# Design review of a nanobody against Cas1

The starting design was a 125-residue nanobody with no reliable modelled position on its target, the CRISPR-associated endonuclease Cas1 from Mycoplasmopsis synoviae. All structures and binding outcomes here were computed, not measured.

Target sequence, possibly a single domain: MAKKVVEIKETEYLFFYLNSLIVKKENNKIVLPLSNIDTILISNPYCTISVPLINAIVSNNINLIICNKDFEPNVQLLSIIPNFDTFKT

Starting nanobody: QVQLVESGGGLVQAGGSLRLACIASGRTSSINVMAWFRQAPGKEREFVAAIYWFGGVAYYGESVKGRFTISRDNAKNTVYLQMNRLKPEDTAVYFCAATDRDDIDDFDESDFDFWGQGTQVTVSS

The predicted pose of the binder on its target:
Amino acid sequence: MAKKVVEIKETEYLFFYLNSLIVKKENNKIVLPLSNIDTILISNPYCTISVPLINAIVSNNINLIICNKDFEPNVQLLSIIPNFDTFKT
Amino acid sequence: QVQLVESGGGLVQAGGSLRLACIASGRTSSINVMAWFRQAPGKEREFVAAIYWFGGVAYYGESVKGRFTISRDNAKNTVYLQMNRLKPEDTAVYFCAATDRDDIDDFDESDFDFWGQGTQVTVSS
Repeated sequence: MAKKVVEIKETEYLFFYLNSLIVKKENNKIVLPLSNIDTILISNPYCTISVPLINAIVSNNINLIICNKDFEPNVQLLSIIPNFDTFKT
Repeated sequence: QVQLVESGGGLVQAGGSLRLACIASGRTSSINVMAWFRQAPGKEREFVAAIYWFGGVAYYGESVKGRFTISRDNAKNTVYLQMNRLKPEDTAVYFCAATDRDDIDDFDESDFDFWGQGTQVTVSS
């Protein structure tokens, strides 16, 4: 299954539910399964993103890139490596 | 009930750029998603990019990641595909497609009800 790049250009709210990215704007909702996504680019600097979604993005090995208020790429999400649990065993 | 007309195809050297346009007419209020597909000789039709008509979410195939940008102009009922850093592998007939469905997750060609005639893009080395 080919994974895809998703660009969020105009939406207000980004949520996680049932292993999916939920993109909500006013009364409209778009559901995007995370298993089909390679990269999420948030090019609208006024979006809200939930903490559960951030963790799900990391768990699915998805690249998250966020633009600043000048619409330039500014932030990339990087996971904290969970080597600490392996070391303790 | 929806007619789609592509334009902007042509011949371009590798590394160049082209901008495709797709103008929708007819019952355009029923459109939820518009997309671009392409078909190279001897290959199956491949998803390139899609955009939700309301909400501005764009979706791209992995093969065009970082090189192609889809956008829309609702006032003109037009969707654009900006193609940058073109490669010979991008040579294909590019088709505009539309659907009123809201349950698309794979962007398979069978999910789209309306199709344009296609426009040829040829990238020379």

Numbering runs sequentially along each chain, without an antibody scheme. Every substitution was made in the binder and judged against the incumbent, the best design up to that point.

## Round 1: G55N/G56K/V57Y/A58Q

With G55N/G56K/V57Y/A58Q, the modelled complex seemed more loosely bound. Four consecutive CDR2 residues grew larger, but neither version had a dependable pose, so contacts could not explain the decline.

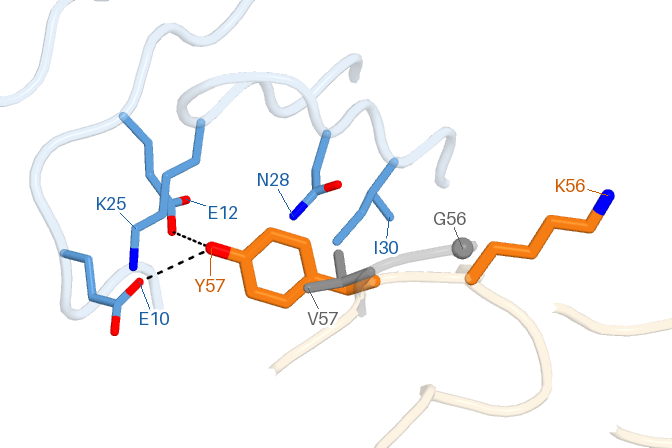
V57Y and G56K near target Glu10, Glu12, Lys25, Asn28 and Ile30, with the old binder laid onto the new pose, old side chains gray, new ones orange and target residues blue. Only one of the repeated predictions is pictured each time, with dashes for its possible hydrogen bonds; a bond that most other predictions lack is treated as absent in the text.

## Round 2: Y52R

Once Y52R was in the sequence, predicted affinity was lower. Trading an aromatic ring for a positive charge in CDR2 left the binder's placement unresolved, and the starting design stayed.

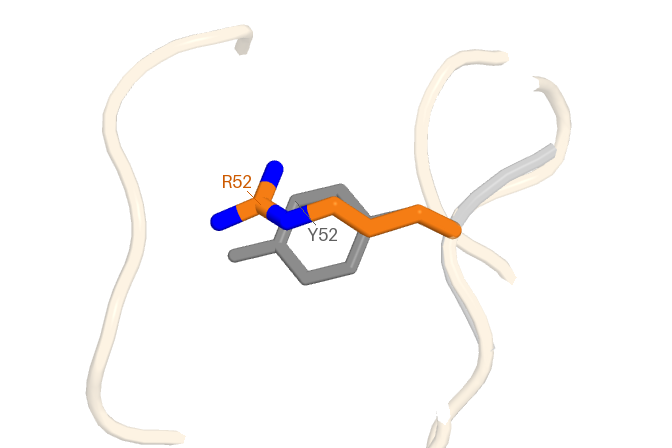
Y52R, with the old binder laid onto the new pose and no target residue close enough to draw.

## Round 3: G56D/V57S/Y59P/D106N

For G56D/V57S/Y59P/D106N, the computed binding call was weaker than the incumbent's. These substitutions added a charge and a proline to CDR2 and removed a charge from CDR3, again without yielding a pose to interpret.

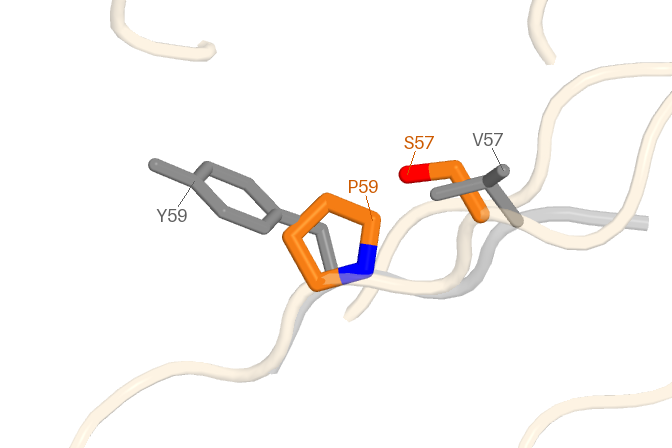
V57S and Y59P, with the old binder laid onto the new pose and no target residue within drawing range.

## Round 4: Y59K

Introducing Y59K lowered the binder's predicted affinity. Neither the CDR2 tyrosine nor the charged lysine could be placed reliably against the target, so the cause remained unclear.

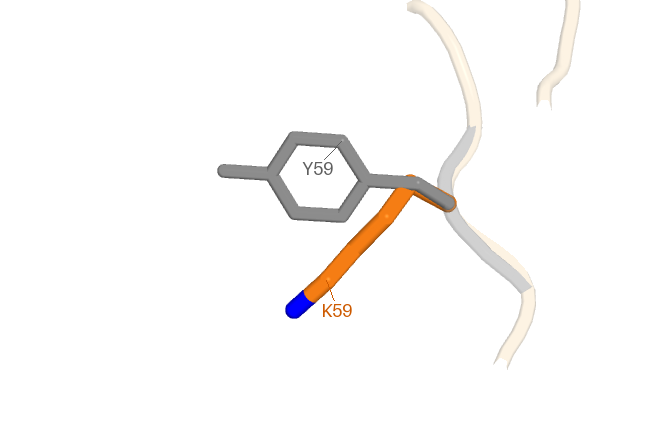
Y59K, with the old binder laid onto the new pose and no target residue near enough to show.

## Round 5: G55I

Where G55I was made, predicted affinity climbed sharply, and this design became the incumbent. The binder now had a defined pose, with Ile55 of CDR2 packed against the target's Glu12, Val23, Lys24, Lys25, Asn28 and Ile30. Glycine had offered no side chain. Isoleucine probably anchored the loop by covering the nonpolar valine and isoleucine and the hydrocarbon stems of the lysines.

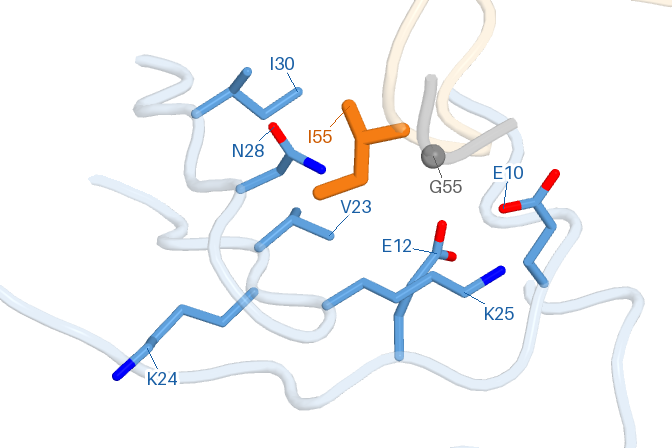
G55I among target Glu12, Val23, Lys24, Lys25, Asn28 and Ile30.

## Round 6: F54Y/I55L/G56A/D106F

With F54Y/I55L/G56A/D106F, the modelled complex seemed far more loosely bound. Binder residue 54 lost its backbone hydrogen bond to target Asn28. Leu55 picked up target Lys29 but lost Glu12, Val23 and Lys24, while Ala56 kept its bonds to target Lys9 and Glu12 but not Glu10. In CDR3, Phe106 rested on target Met1, giving up the aspartate's salt bridge to Lys4. Any of these losses could have contributed.

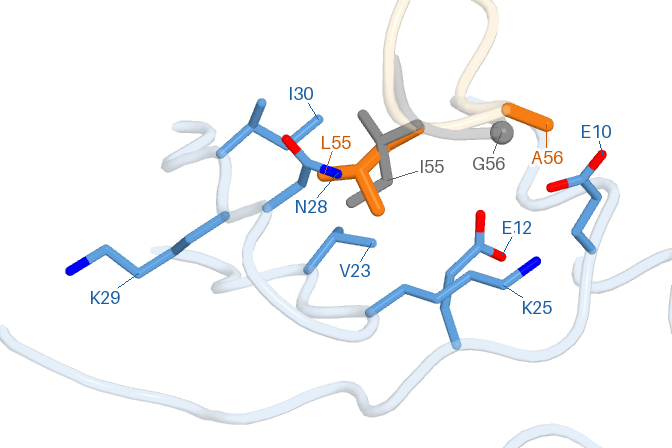
I55L and G56A near target Glu10, Glu12, Val23, Lys25, Lys29 and Ile30.

## Round 7: F54L/G56Y/F107Y

Once F54L/G56Y/F107Y was in place, expected affinity was much lower and the pose became unreliable. The binder's Gly56 had hydrogen-bonded through its backbone to target Lys9, Glu10 and Glu12, a close approach that tyrosine may have obstructed. However, Phe54, which bonded to target Asn28, and Phe107, which grazed Lys4, changed too.

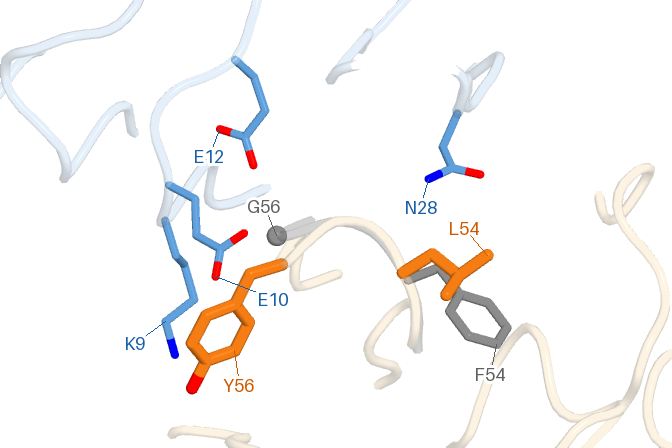
G56Y and F54L beside target Lys9, Glu10, Glu12 and Asn28.

## Round 8: Y59F

For Y59F, the computed binding call improved, and the substitution was carried forward. The binder's Tyr59 had lain against target Lys4, Val6 and Leu32. Phe59 kept only Val6 and Leu32, and binder Glu62 gained contact with target Asp38. Removing the hydroxyl plausibly made a better match to this nonpolar patch.

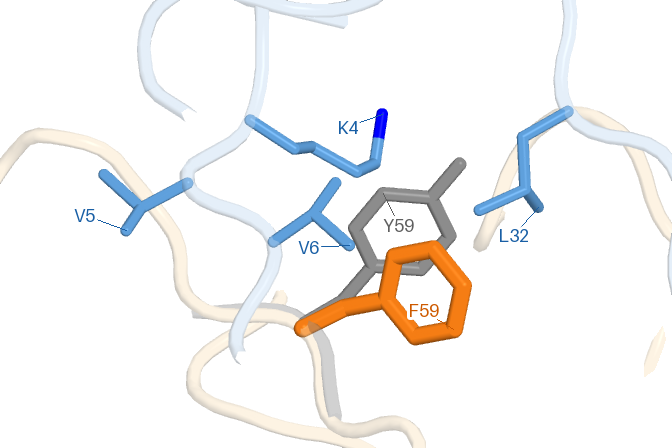
Y59F with target Lys4, Val5, Val6 and Leu32.

## Round 9: D105E

Introducing D105E left predicted affinity about the same, so the incumbent stayed. The CDR3 aspartate had brushed target Asn36, and the longer glutamate also brushed Pro33. The binder's Asp106 lost its salt bridge to target Lys4, and Glu62 its contact with Asp38, suggesting that neither was essential.

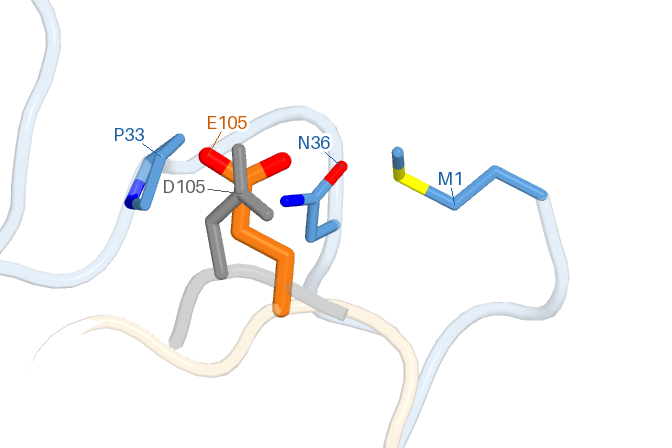
D105E near target Met1, Pro33 and Asn36.

## Round 10: I55V/F59R/F107W

Where I55V/F59R/F107W was made, predicted affinity fell steeply and no dependable pose remained. Valine shortened the binder's anchor at 55, arginine put a charge where Phe59 had covered target Val6 and Leu32, and tryptophan enlarged a residue that had only grazed Lys4. Disturbing both nonpolar contacts was a likely cause, though the effects could not be separated.

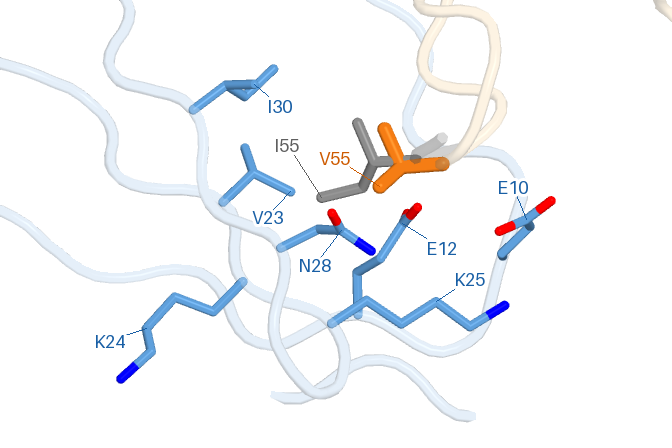
I55V, with the variant laid onto the earlier pose near target Glu12, Val23, Lys24, Lys25 and Ile30.

## Round 11: A58G

With A58G, the modelled complex seemed about as tightly bound, and the incumbent was retained. The backbone hydrogen bond from binder residue 58 to target Glu7 survived, as it needed no side chain. Binder Asp105 gained a hydrogen bond to target Asn36, while the Glu62 contact with target Asp38 and the Asp106 salt bridge to target Lys4 disappeared.

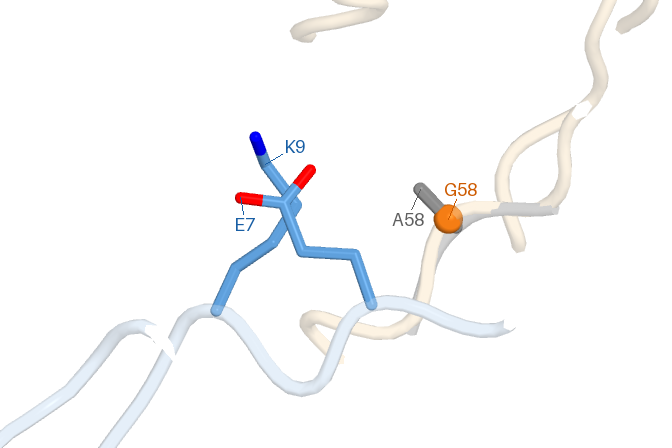
A58G alongside target Glu7 and Lys9.

## Round 12: F54K/V57T/F59Y/D113G

Once F54K/V57T/F59Y/D113G was in the sequence, predicted affinity was far lower. The binder's Val57 had packed on target Ile8, Val23 and Ile30, whereas the more polar threonine only skimmed these and their neighbours. Binder Lys54 touched target Asn28 without the earlier hydrogen bond, Gly56 lost its bonds to Lys9 and Glu10, and Arg72 approached the like-charged Lys25. Tyr59 reversed round 8, and position 113 made no lasting contact. Despite some new packing, CDR2 appeared less well seated.

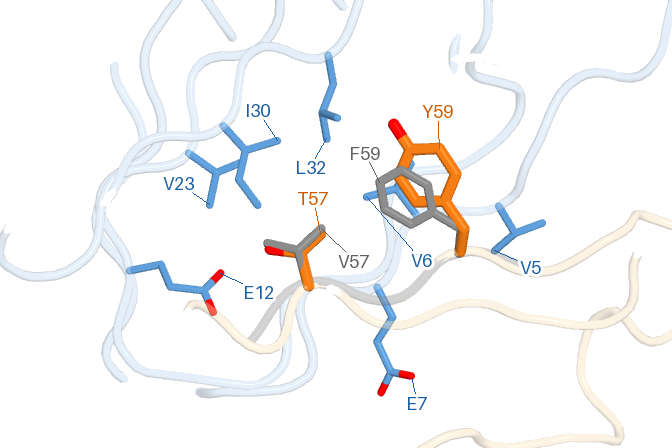
V57T and F59Y against target Val6, Glu7, Val23, Ile30 and Leu32.

## Round 13: Y52L/D105E/D106E

For Y52L/D105E/D106E, the computed binding call improved, giving a new incumbent. Binder Leu52 kept the tyrosine's contact with target Ile30, and Glu105 settled onto Pro33. Glu106 still touched target Met1 but lacked the salt bridge to Lys4. Binder Ile55 gained target Lys29, while Val57 lost Ile8 and Ile30. D105E alone had been neutral, so the gain probably needed at least one of the other substitutions.

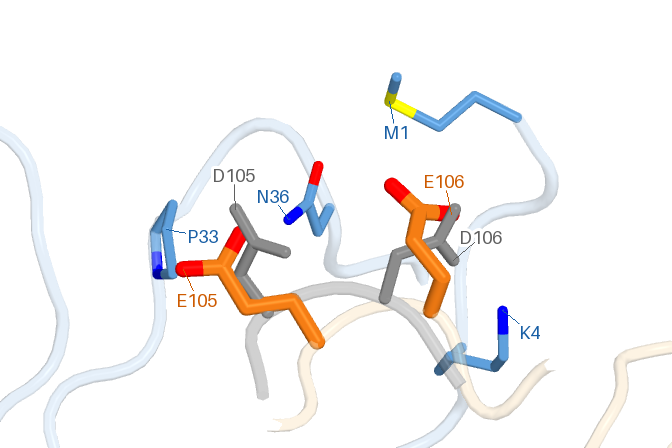
D106E and D105E near target Met1, Lys4, Pro33 and Asn36.

## Round 14: I51V/F54D/D100T

Introducing I51V/F54D/D100T lowered predicted affinity. The shorter Val51 in CDR2 lost isoleucine's contact with target Lys9, and CDR3 position 100 had no persistent contact in either form. Binder Asp54 preserved the backbone bond to target Asn28 but replaced a nonpolar ring with a charge, which may have been costly next to the anchor.

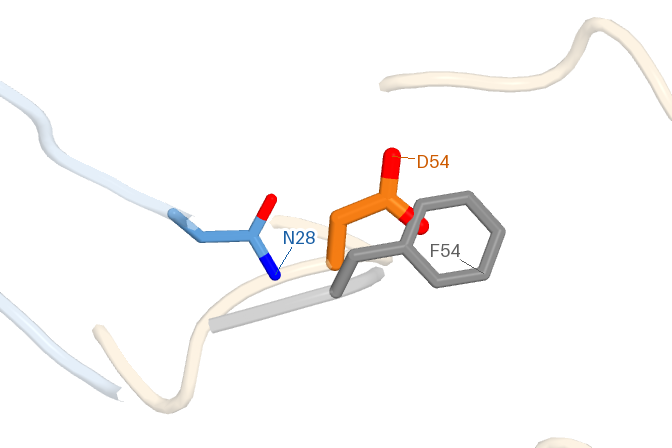
F54D beside target Asn28.

## Round 15: V57G

Where V57G was made, predicted affinity dropped heavily and the pose was no longer trustworthy. The binder's Val57 had packed against target Val23. Glycine removed that contact and probably loosened the backbone, since valine favors an extended strand shape.

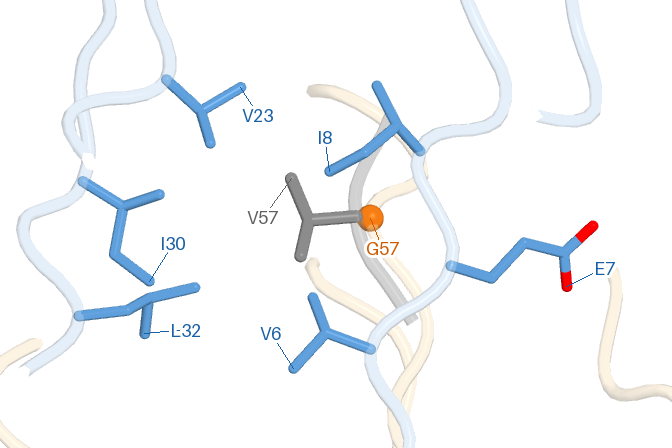
V57G, with the variant laid onto the earlier pose near target Val6, Ile8, Val23, Ile30 and Leu32.

## Round 16: I51V/A58V/F59L/D100T

With I51V/A58V/F59L/D100T, the modelled complex seemed more tightly bound, and all four were kept. Binder Val58 retained the backbone bond to target Glu7 and packed on Lys9, which Val51 had released. Leu59 held target Leu32 but not Val6, and Thr100 made no lasting contact. Binder Glu62 gained a backbone bond to target Lys3, Phe54 reached Ile30 and Glu105 reached Val31, although Tyr60 lost packing on Val5 and its contacts with Glu7.

I51V and D100T also appeared in round 14. The contrast suggested that F54D had hurt, that A58V or F59L helped, or both.

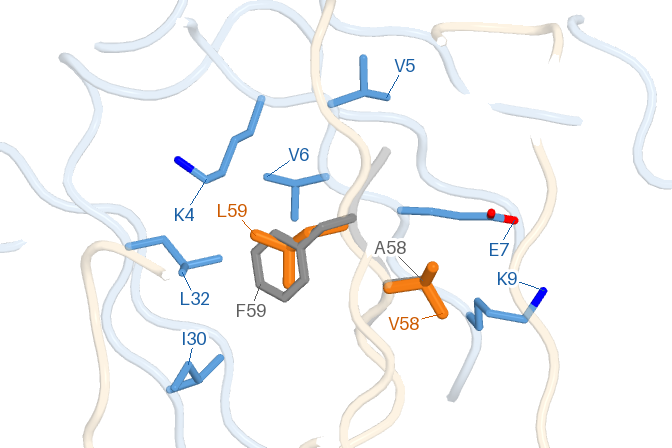
A58V and F59L against target Val6, Glu7, Lys9 and Leu32.

## The resulting design

The round 16 design was the best overall, with a confidently modelled interface and far stronger predicted binding than the start. It carried I51V/Y52L/G55I/A58V/Y59L/D100T/D105E/D106E.

Final nanobody: QVQLVESGGGLVQAGGSLRLACIASGRTSSINVMAWFRQAPGKEREFVAAVLWFIGVVLYGESVKGRFTISRDNAKNTVYLQMNRLKPEDTAVYFCAATTRDDIEEFDESDFDFWGQGTQVTVSS

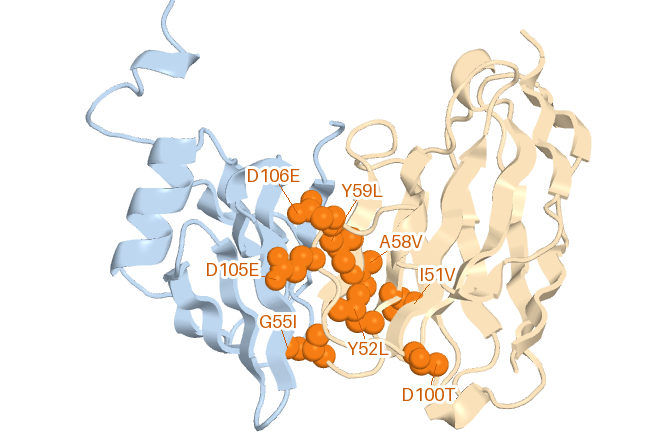
The whole final complex, with the target pale blue, the binder pale orange and side chains that differ from the start as orange spheres.

## What the predictions favor for this target

The predictions favored a binder that laid CDR2 and the following framework along the target's N-terminal strand. Binder Gly56, Val58, Tyr60 and Glu62 paired backbone to backbone with target Lys9, Glu7, Val5 and Lys3, respectively, as in an extended β-sheet.

Nonpolar side chains supported that pairing. The clearest preferences were isoleucine at binder position 55, against target Val23, Ile30 and nearby lysines, and valine at 57, against Val23. Position 59 did best with phenylalanine or leucine on target Leu32. Binder Leu52 and Phe54 covered target Ile30, and Phe107 added to the cover on Leu32.

Polar residues completed the interface: binder Lys65 formed a salt bridge with target Asp38, and Glu106 hydrogen-bonded to Lys4 and Asn36. A salt bridge to Lys4 appeared dispensable.

The models argued most directly against glycine at binder position 55 or 57. Designs with a charge at 52, 54 or 59, or anything larger than glycine at 56, also fared worse, though that evidence came from combined substitutions or designs without a reliable pose.